# Design review: a nanobody against nucleoside 2-deoxyribosyltransferase

The target, a bacterial nucleoside 2-deoxyribosyltransferase: MSVVNETGTKKLFLAGPFKSLVDAKTGCMQENEQRKLVQLISFFEARNYDVHNAHKREGWGKDFMTPDQCTAIDFEEIRACDQFVAFPGCPASPGTHIEIGWASAFGKPIVLLLEEGKEYAFLIRGLGQVANVTYIYYREEQDYLSELERMFAIP

The starting binder, a 121-residue nanobody (VHH): QVQLVESGGRLVQTGGSLRLSCAASGDISRIVAMGWFRQAPGKEREFVAAIDLKGGSTYYADSVAGRFTISRDNAKNTVALQMNSLKPEDTAIYYCAANVRISSSRYKTYWGQGTQVTVSS

Co-folded model of the target and the binder:
């Protein structure tokens, strides 16, 4: 019946391209990237996930955090999560690729959201050989939302 | 609640030096980083320098690297910004910021009121 007992909620780490006030010249996040993340956060929260996302944590560019903070927090949150979901990014997000590597090494179930027809790194394309990866290819947002709905039922 | 009070802003000549100070008070035990931002008229607030309070690592915007130094007085929860070789382009309101952990997964930035730095040619 219930996958999670009454004392806990499943934890999800949602990763994607990110620019912080400290690391970026402008500190601005692209509107399209923010919208996709906000949509997925809402999607998983409706399914009783406690969603951790670095962009939301940093106020969508309004708050600052240092590289030391971000690294330590993301490492620990990924180590503790029950589900990892990521846009690796096109162009590639170097920070997200490091996080995918951590999730893989920790043996987490990974969902990768990839744009159809775009080129991705060899180690992203081959990750499923050594990690628990589900690849979702999309042209439009409804493509991955439909697949995610099938995979993650509303409780 | 964290309160930040900046001091030290004033008018200086090009090539001069200035030291800004920021004192934190209130619920300071949860501050994890402090830093300086600046806002020139008609521009967006931009990052200047930050210090991670756990490990002491410092970070600088490219435009100030080598000229500005951020430091911390651990005894007083005070951070300072030493600004050398000042240029007219450094003219701005300088804001102190503190990043505070408010829960296991949530952080919030508190801002000071700002201190005006004016660099004349």

The site centers on a target loop, Lys62 to Thr66, and the helical residues Pro67, Asp68, Gln69, Ile73 and Glu77. Target Leu21, Val22, His52 and Arg57 complete it. Numbering is sequential along each chain and follows no antibody scheme.

All structures and binding outcomes here are computed, not measured. Each variant makes substitutions in the running best binder and is compared with it.

## 1. Ser105Phe and Thr109Tyr

In CDR3, Ser105 grazes target His52 and Arg57, while Thr109 packs against and hydrogen-bonds to target Asp63 and Phe64. The predicted outcome for engagement of the target is a loss. No reliable pose emerges. Tyrosine may be too large to sit against the target loop, but neither substitution is tested alone.

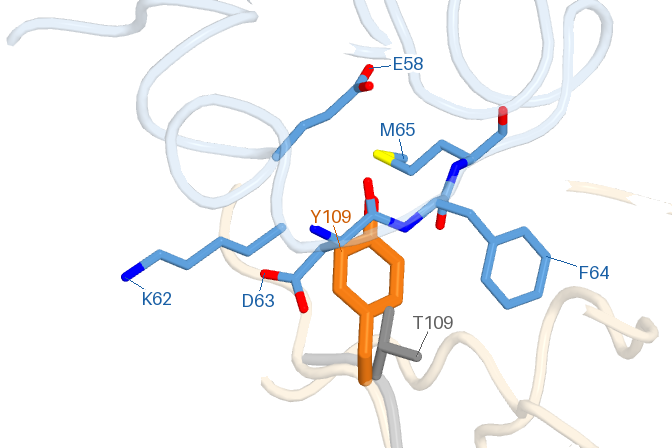
Thr109Tyr laid onto the earlier pose, with the old side chain gray, the new one orange, and target Glu58 and Lys62 to Met65 blue. Dashes in these pictures mark polar contacts in a single prediction; the text follows the consensus of the predictions, so the two can differ.

## 2. Ile28Thr

Ile28, in CDR1, makes no lasting contact with the target. Adding Ile28Thr should make binding little different. Threonine makes none either, which probably explains the indifference, and it is not kept.

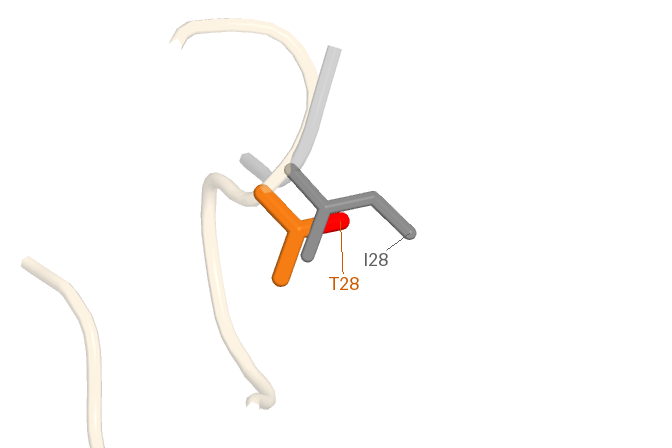
Ile28Thr, with no target residue near enough to draw.

## 3. Ser57Val and Asn99Gly

Ser57 in CDR2 hydrogen-bonds to target Asp68. Asn99 in CDR3 rests on target Phe64 and hydrogen-bonds to its backbone and to Gln69. With both replaced, the binder ends up binding far worse in the prediction. It cannot be placed with confidence, perhaps because neither replacement offers side-chain hydrogen bonds.

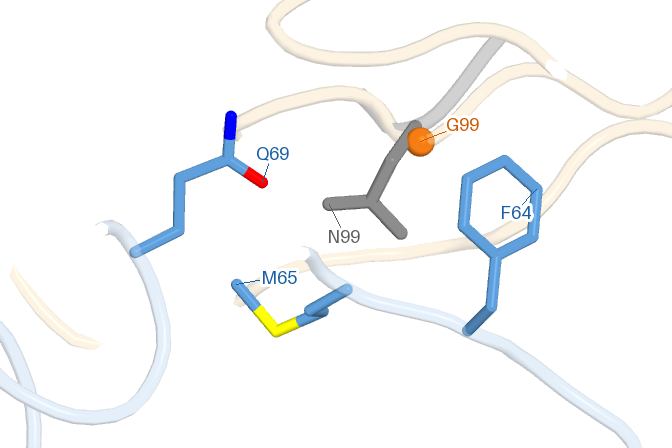
Asn99Gly beside target Phe64, Met65 and Gln69.

## 4. Ala33Leu and Ser57Gly

Ala33 in CDR1 lies against target Phe64, and Ser57 bonds to target Asp68. For this variant, predicted binding deteriorates sharply, and the pose is uncertain. Leucine may crowd the aromatic ring where a methyl group fits, though glycine could also loosen CDR2.

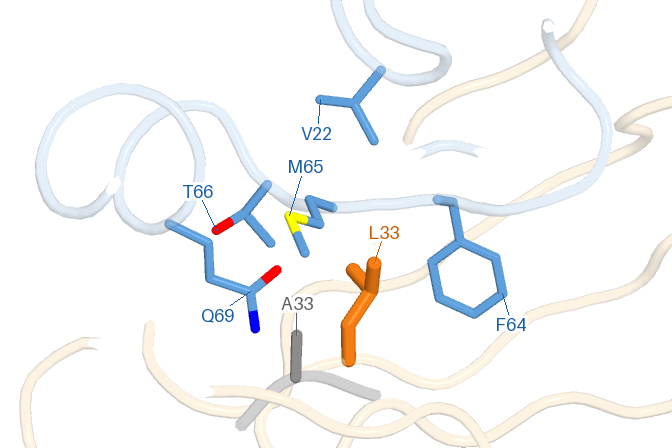
Ala33Leu among target Val22, Phe64, Met65, Thr66 and Gln69.

## 5. Tyr59Leu, Ala98Gly and Ser105Asp

Tyr59 in CDR2 covers target Thr66 and Pro67 and hydrogen-bonds to Asp68. In CDR3, Ala98 brushes target Phe64, and Ser105 skims target His52 and Arg57. Carrying these substitutions, the nanobody is predicted to be a much weaker binder than the running best. No dependable pose results. Losing the tyrosine's ring and hydroxyl is one plausible cause.

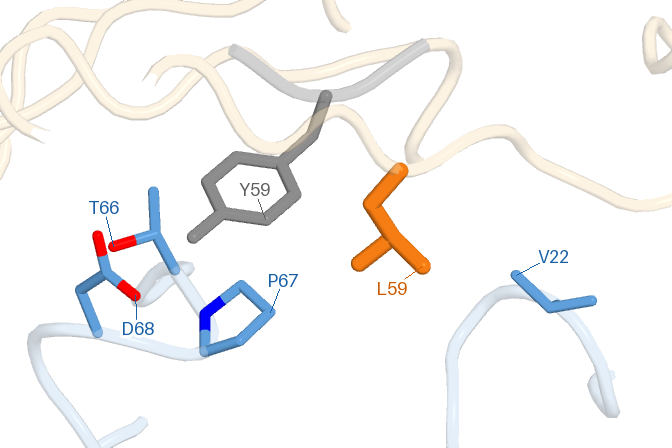
Tyr59Leu with target Val22, Thr66, Pro67 and Asp68.

## 6. Asp52Asn, Ser105Thr and Thr109Ser

Asp52 in CDR2 hydrogen-bonds to target Thr66 but puts its negative charge beside target Asp68. Ser105 lightly touches target His52 and Arg57, and Thr109 holds target Asp63 and Phe64. In the model, this combination favors complex formation, and it becomes the running best.

Asn52 trades the bond to target Thr66 for one to Asp68, against which binder Tyr59 now also packs. Thr105 adds a faint contact with target Glu77. Ser109 loses the side-chain bond to target Asp63 but keeps its other contacts. Replacing a repelling charge with a hydrogen-bond donor is an attractive explanation, although no variant isolates it.

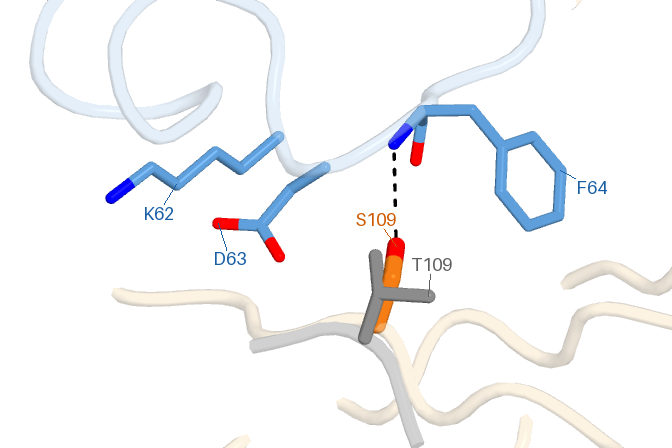
Thr109Ser next to target Lys62, Asp63 and Phe64.

## 7. Asn99Ser and Ser109Lys

Binder Asn99 and Ser109 both hydrogen-bond to the backbone of target Phe64. The computed outcome of replacing them is a large loss of engagement, with no trustworthy pose. Serine may be too short to bridge target Phe64 and Gln69, and lysine too long to fit against the loop.

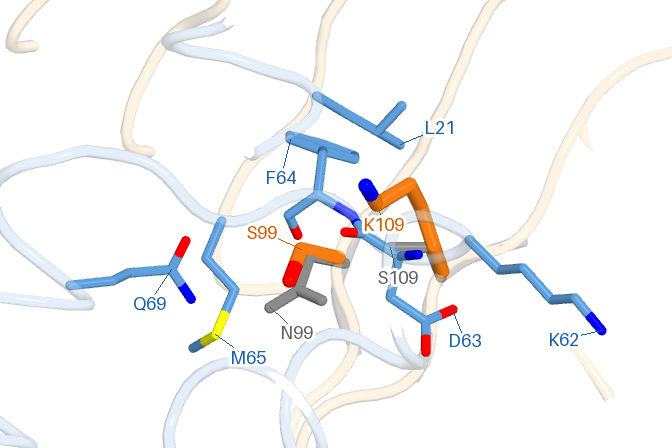
Ser109Lys and Asn99Ser laid onto the earlier pose, near target Asp63, Phe64 and Gln69.

## 8. Ala33Leu, Ile51Leu and Tyr107Leu

Ala33 meets target Phe64, Ile51 in CDR2 just reaches target Thr66, and Tyr107 in CDR3 lies on target Met65 and Ile73. Adding these leucines is expected to make binding far weaker. No convincing pose is found. Ala33Leu also appears in variant 4, which suggests crowding at position 33 without proving it.

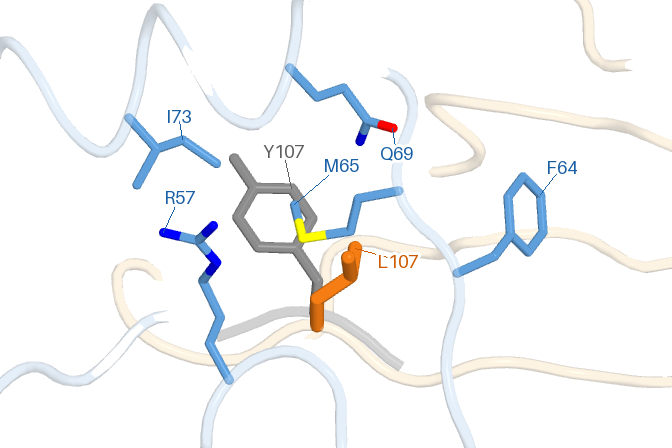
Tyr107Leu overlaid on the earlier pose, near target Arg57, Met65, Gln69 and Ile73.

## 9. Gly55Thr and Ile102Lys

Neither Gly55 in CDR2 nor Ile102 in CDR3 touches the target consistently. With both replaced, the binder ends up binding better in the model, and the pair is carried forward. Thr55 gains a hydrogen bond to target Asp68, while Lys102 finds no steady partner. Another donor for the carboxylate plausibly helps, but so might a positive charge facing an acidic target.

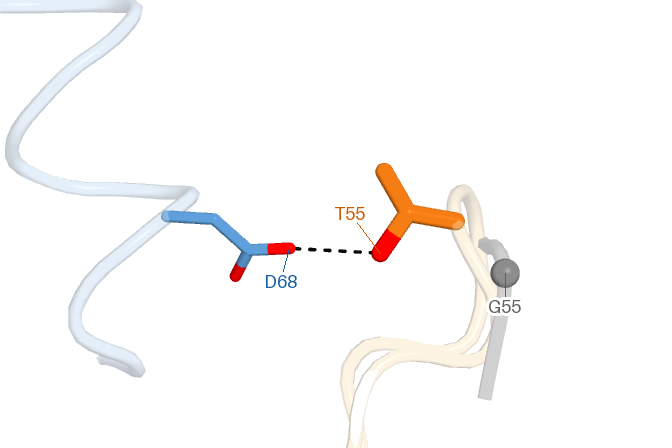
Gly55Thr with target Asp68.

## 10. Ser57Gln

Binder Ser57 offers its hydroxyl to target Asp68. For the Ser57Gln variant, predicted binding persists about unchanged, and serine stays. Glutamine packs against Asp68 without the hydrogen bond, which suggests that this bond is dispensable when neighboring donors are present.

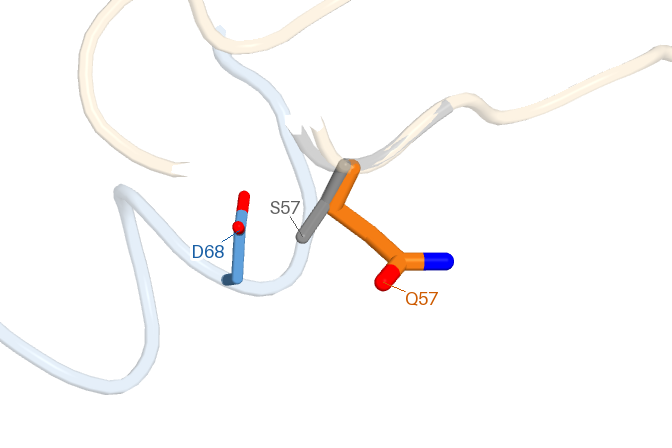
Ser57Gln beside target Asp68.

## 11. Ala33Asn and Lys108Tyr

Ala33 sits against target Phe64, and Lys108 in CDR3 grazes target Asp63. Carrying both substitutions, the nanobody is predicted to bind far more weakly than the running best, and its placement is unresolved. A larger residue at position 33 is again suspect, though removing a positive charge near Asp63 may contribute.

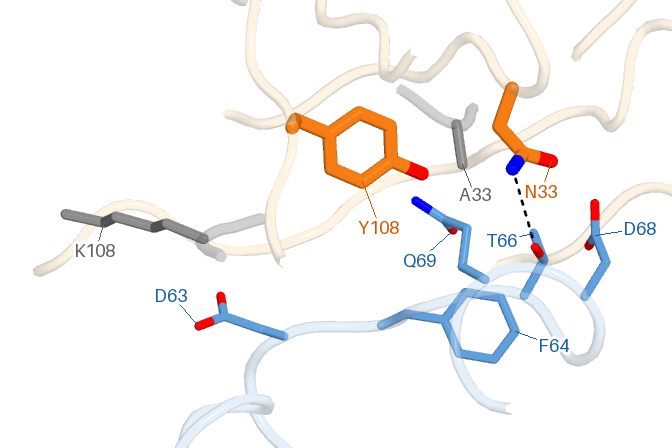
Ala33Asn and Lys108Tyr with target Asp63, Phe64, Thr66, Asp68 and Gln69.

## 12. Tyr107Ser

Binder Tyr107 lies across target Arg57, Met65 and Ile73. As modelled, Tyr107Ser leaves complex formation essentially unaffected, and tyrosine is retained. Serine still touches Met65 and forms a backbone-to-backbone hydrogen bond with Arg57, which may offset the lost ring packing.

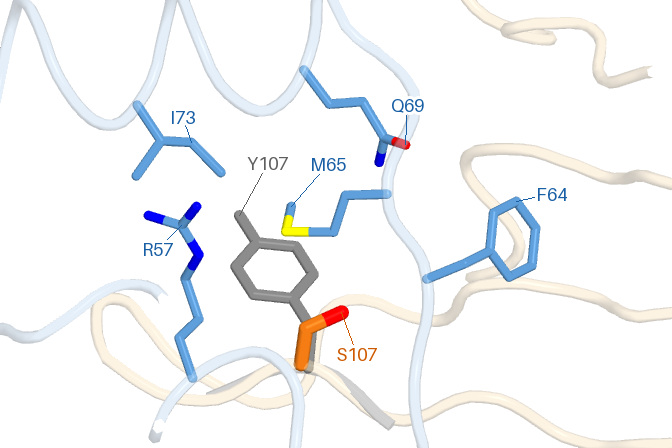
Tyr107Ser among target Arg57, Phe64, Met65, Gln69 and Ile73.

## 13. Tyr59Asn, Tyr107Asn and Ser109Glu

Tyr59 spans target Thr66 to Asp68, bonding to the backbone and side chain of Asp68. Tyr107 contacts target Arg57, Met65 and Ile73, and Ser109 holds target Asp63 and Phe64. The predicted outcome for engagement is a heavy loss, with no reliable pose. Since position 107 tolerates serine, the likelier causes are the missing ring at 59 and repulsion between Glu109 and target Asp63.

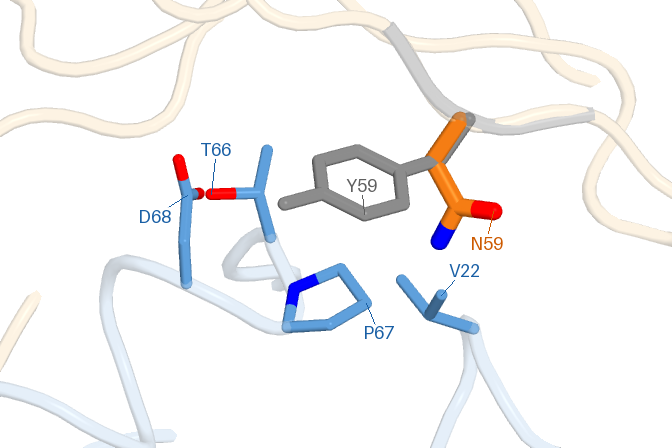
Tyr59Asn laid onto the earlier pose, with target Val22, Thr66, Pro67 and Asp68.

## 14. Thr55Asn

Binder Thr55 hydrogen-bonds to target Asp68. Adding Thr55Asn is expected to make binding weaker. Asparagine keeps that bond, but binder Ser57 loses its bond to Asp68, and binder Tyr59 loses its bond to the Asp68 backbone. The longer side chain may shift the surrounding donors out of position.

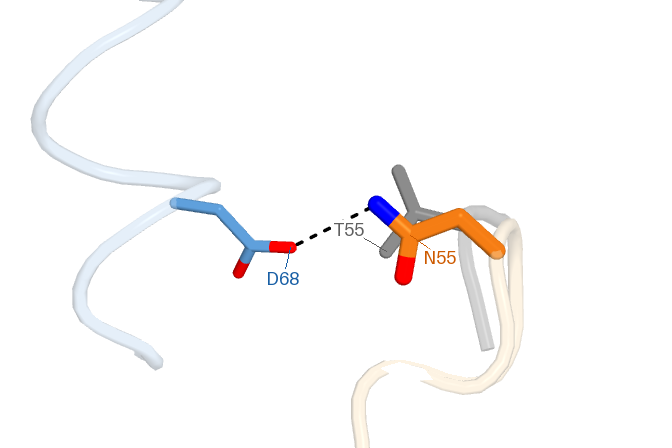
Thr55Asn next to target Asp68.

## 15. Gly35His, Ser57Val and Tyr59Lys

Gly35 in CDR1 skims target Phe64. Ser57 and Tyr59 bond to target Asp68, and the tyrosine also covers target Thr66 and Pro67. With these substitutions, the binder ends up binding far worse in the prediction and has no settled pose. Histidine may crowd Phe64, and a flexible lysine may replace the ring poorly despite its complementary charge.

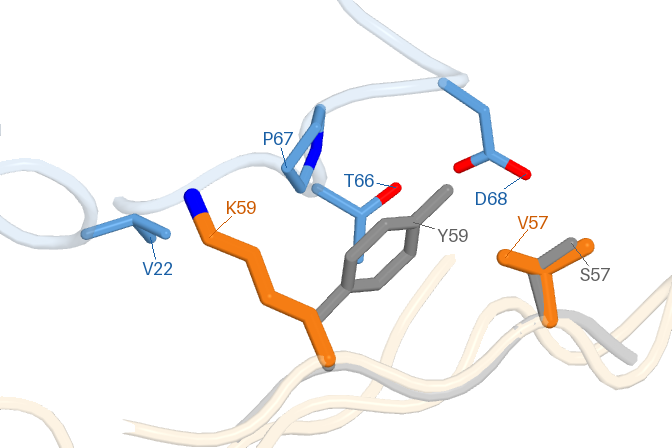
Tyr59Lys and Ser57Val overlaid on the earlier pose, with target Val22, Thr66, Pro67 and Asp68.

## 16. Val32Gly

In the running best, Val32 of CDR1 only brushes target Gln69. For the Val32Gly variant, predicted binding improves, and the substitution is kept. Glycine's own contact is just as slight, but binder Thr105 now packs against target Ile73 and Glu77. Binder Tyr107 exchanges target Arg57 for Gln69, and binder Ala33 loses its packing with target Phe64. Removing the branched side chain may let CDR3 settle against the target helix.

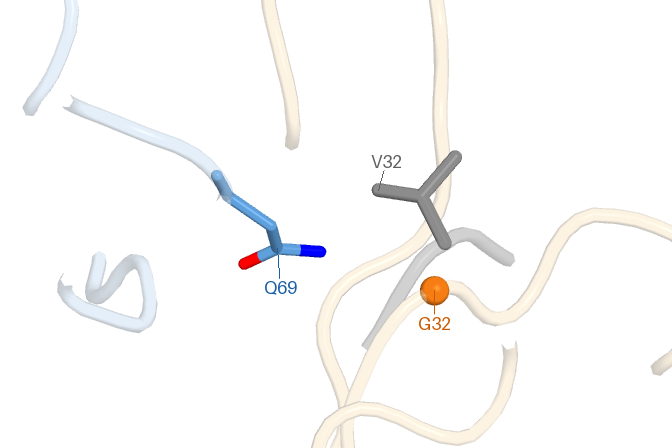
Val32Gly near target Gln69.

## 17. Arg106Asp

Arg106 in CDR3 makes glancing contact with target Arg57. Carrying Arg106Asp, the nanobody is predicted to be a weaker binder than the running best. Despite its opposite charge, aspartate also only grazes Arg57. Binder Tyr59 loses its bond to the backbone of target Asp68, and binder Tyr107 leaves target Gln69, so the cost seems indirect.

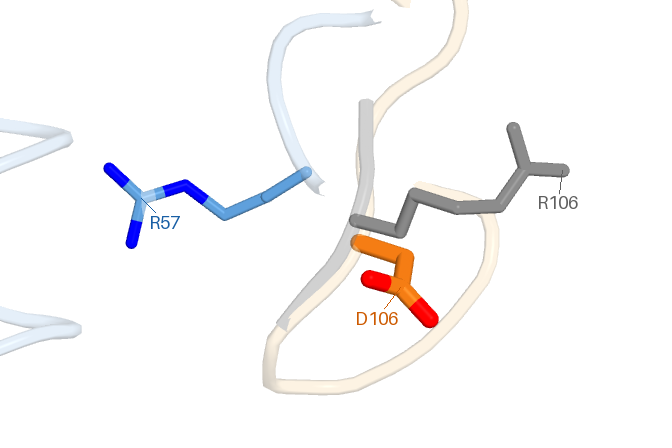
Arg106Asp with target Arg57.

## The resulting design

The overall best is variant 16: QVQLVESGGRLVQTGGSLRLSCAASGDISRIGAMGWFRQAPGKEREFVAAINLKTGSTYYADSVAGRFTISRDNAKNTVALQMNSLKPEDTAIYYCAANVRKSSTRYKSYWGQGTQVTVSS

It carries Val32Gly, Asp52Asn, Gly55Thr, Ile102Lys, Ser105Thr and Thr109Ser. Its interface is confidently modelled, and it is predicted to bind far better than the starting design.

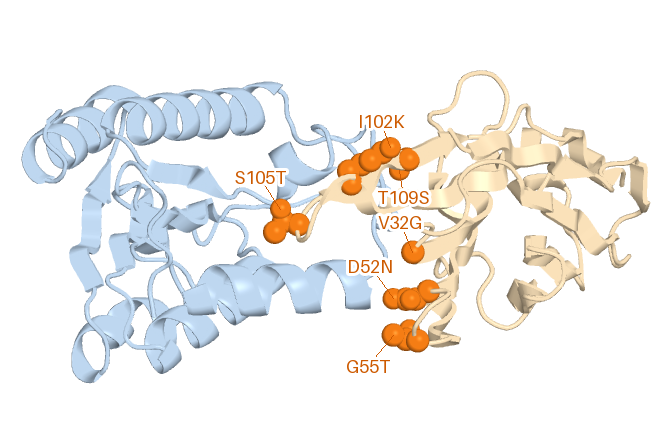
The whole final complex, with the target pale blue, the binder pale orange, and side chains that differ from the start as orange spheres.

## What this target wants

Around target Asp68, the predictions favor neutral hydrogen-bond donors in CDR2: Asn52, Thr55, Ser57 and Tyr59, whose ring also covers target Thr66 and Pro67. Threonine does better than asparagine at 55, while 57 tolerates glutamine.

At target Phe64, they favor packing from binder Phe37 and Ala97, with the compact polar Asn99 and Ser109 bonding to the target backbone. Framework aromatics Phe37, Phe47 and Trp111 cover target Leu21 and Val22, though no variant tests them. Glycine at binder position 32 appears to help Thr105 and Tyr107 meet the target helix, and 107 also accepts serine in the background tested.

The predictions argue against aspartate at binder position 106. They also caution against enlarging 33 or 35, replacing Tyr59, shortening Asn99, keeping an acid at 52, and putting bulky or charged residues at 109, although that evidence comes only from combined substitutions.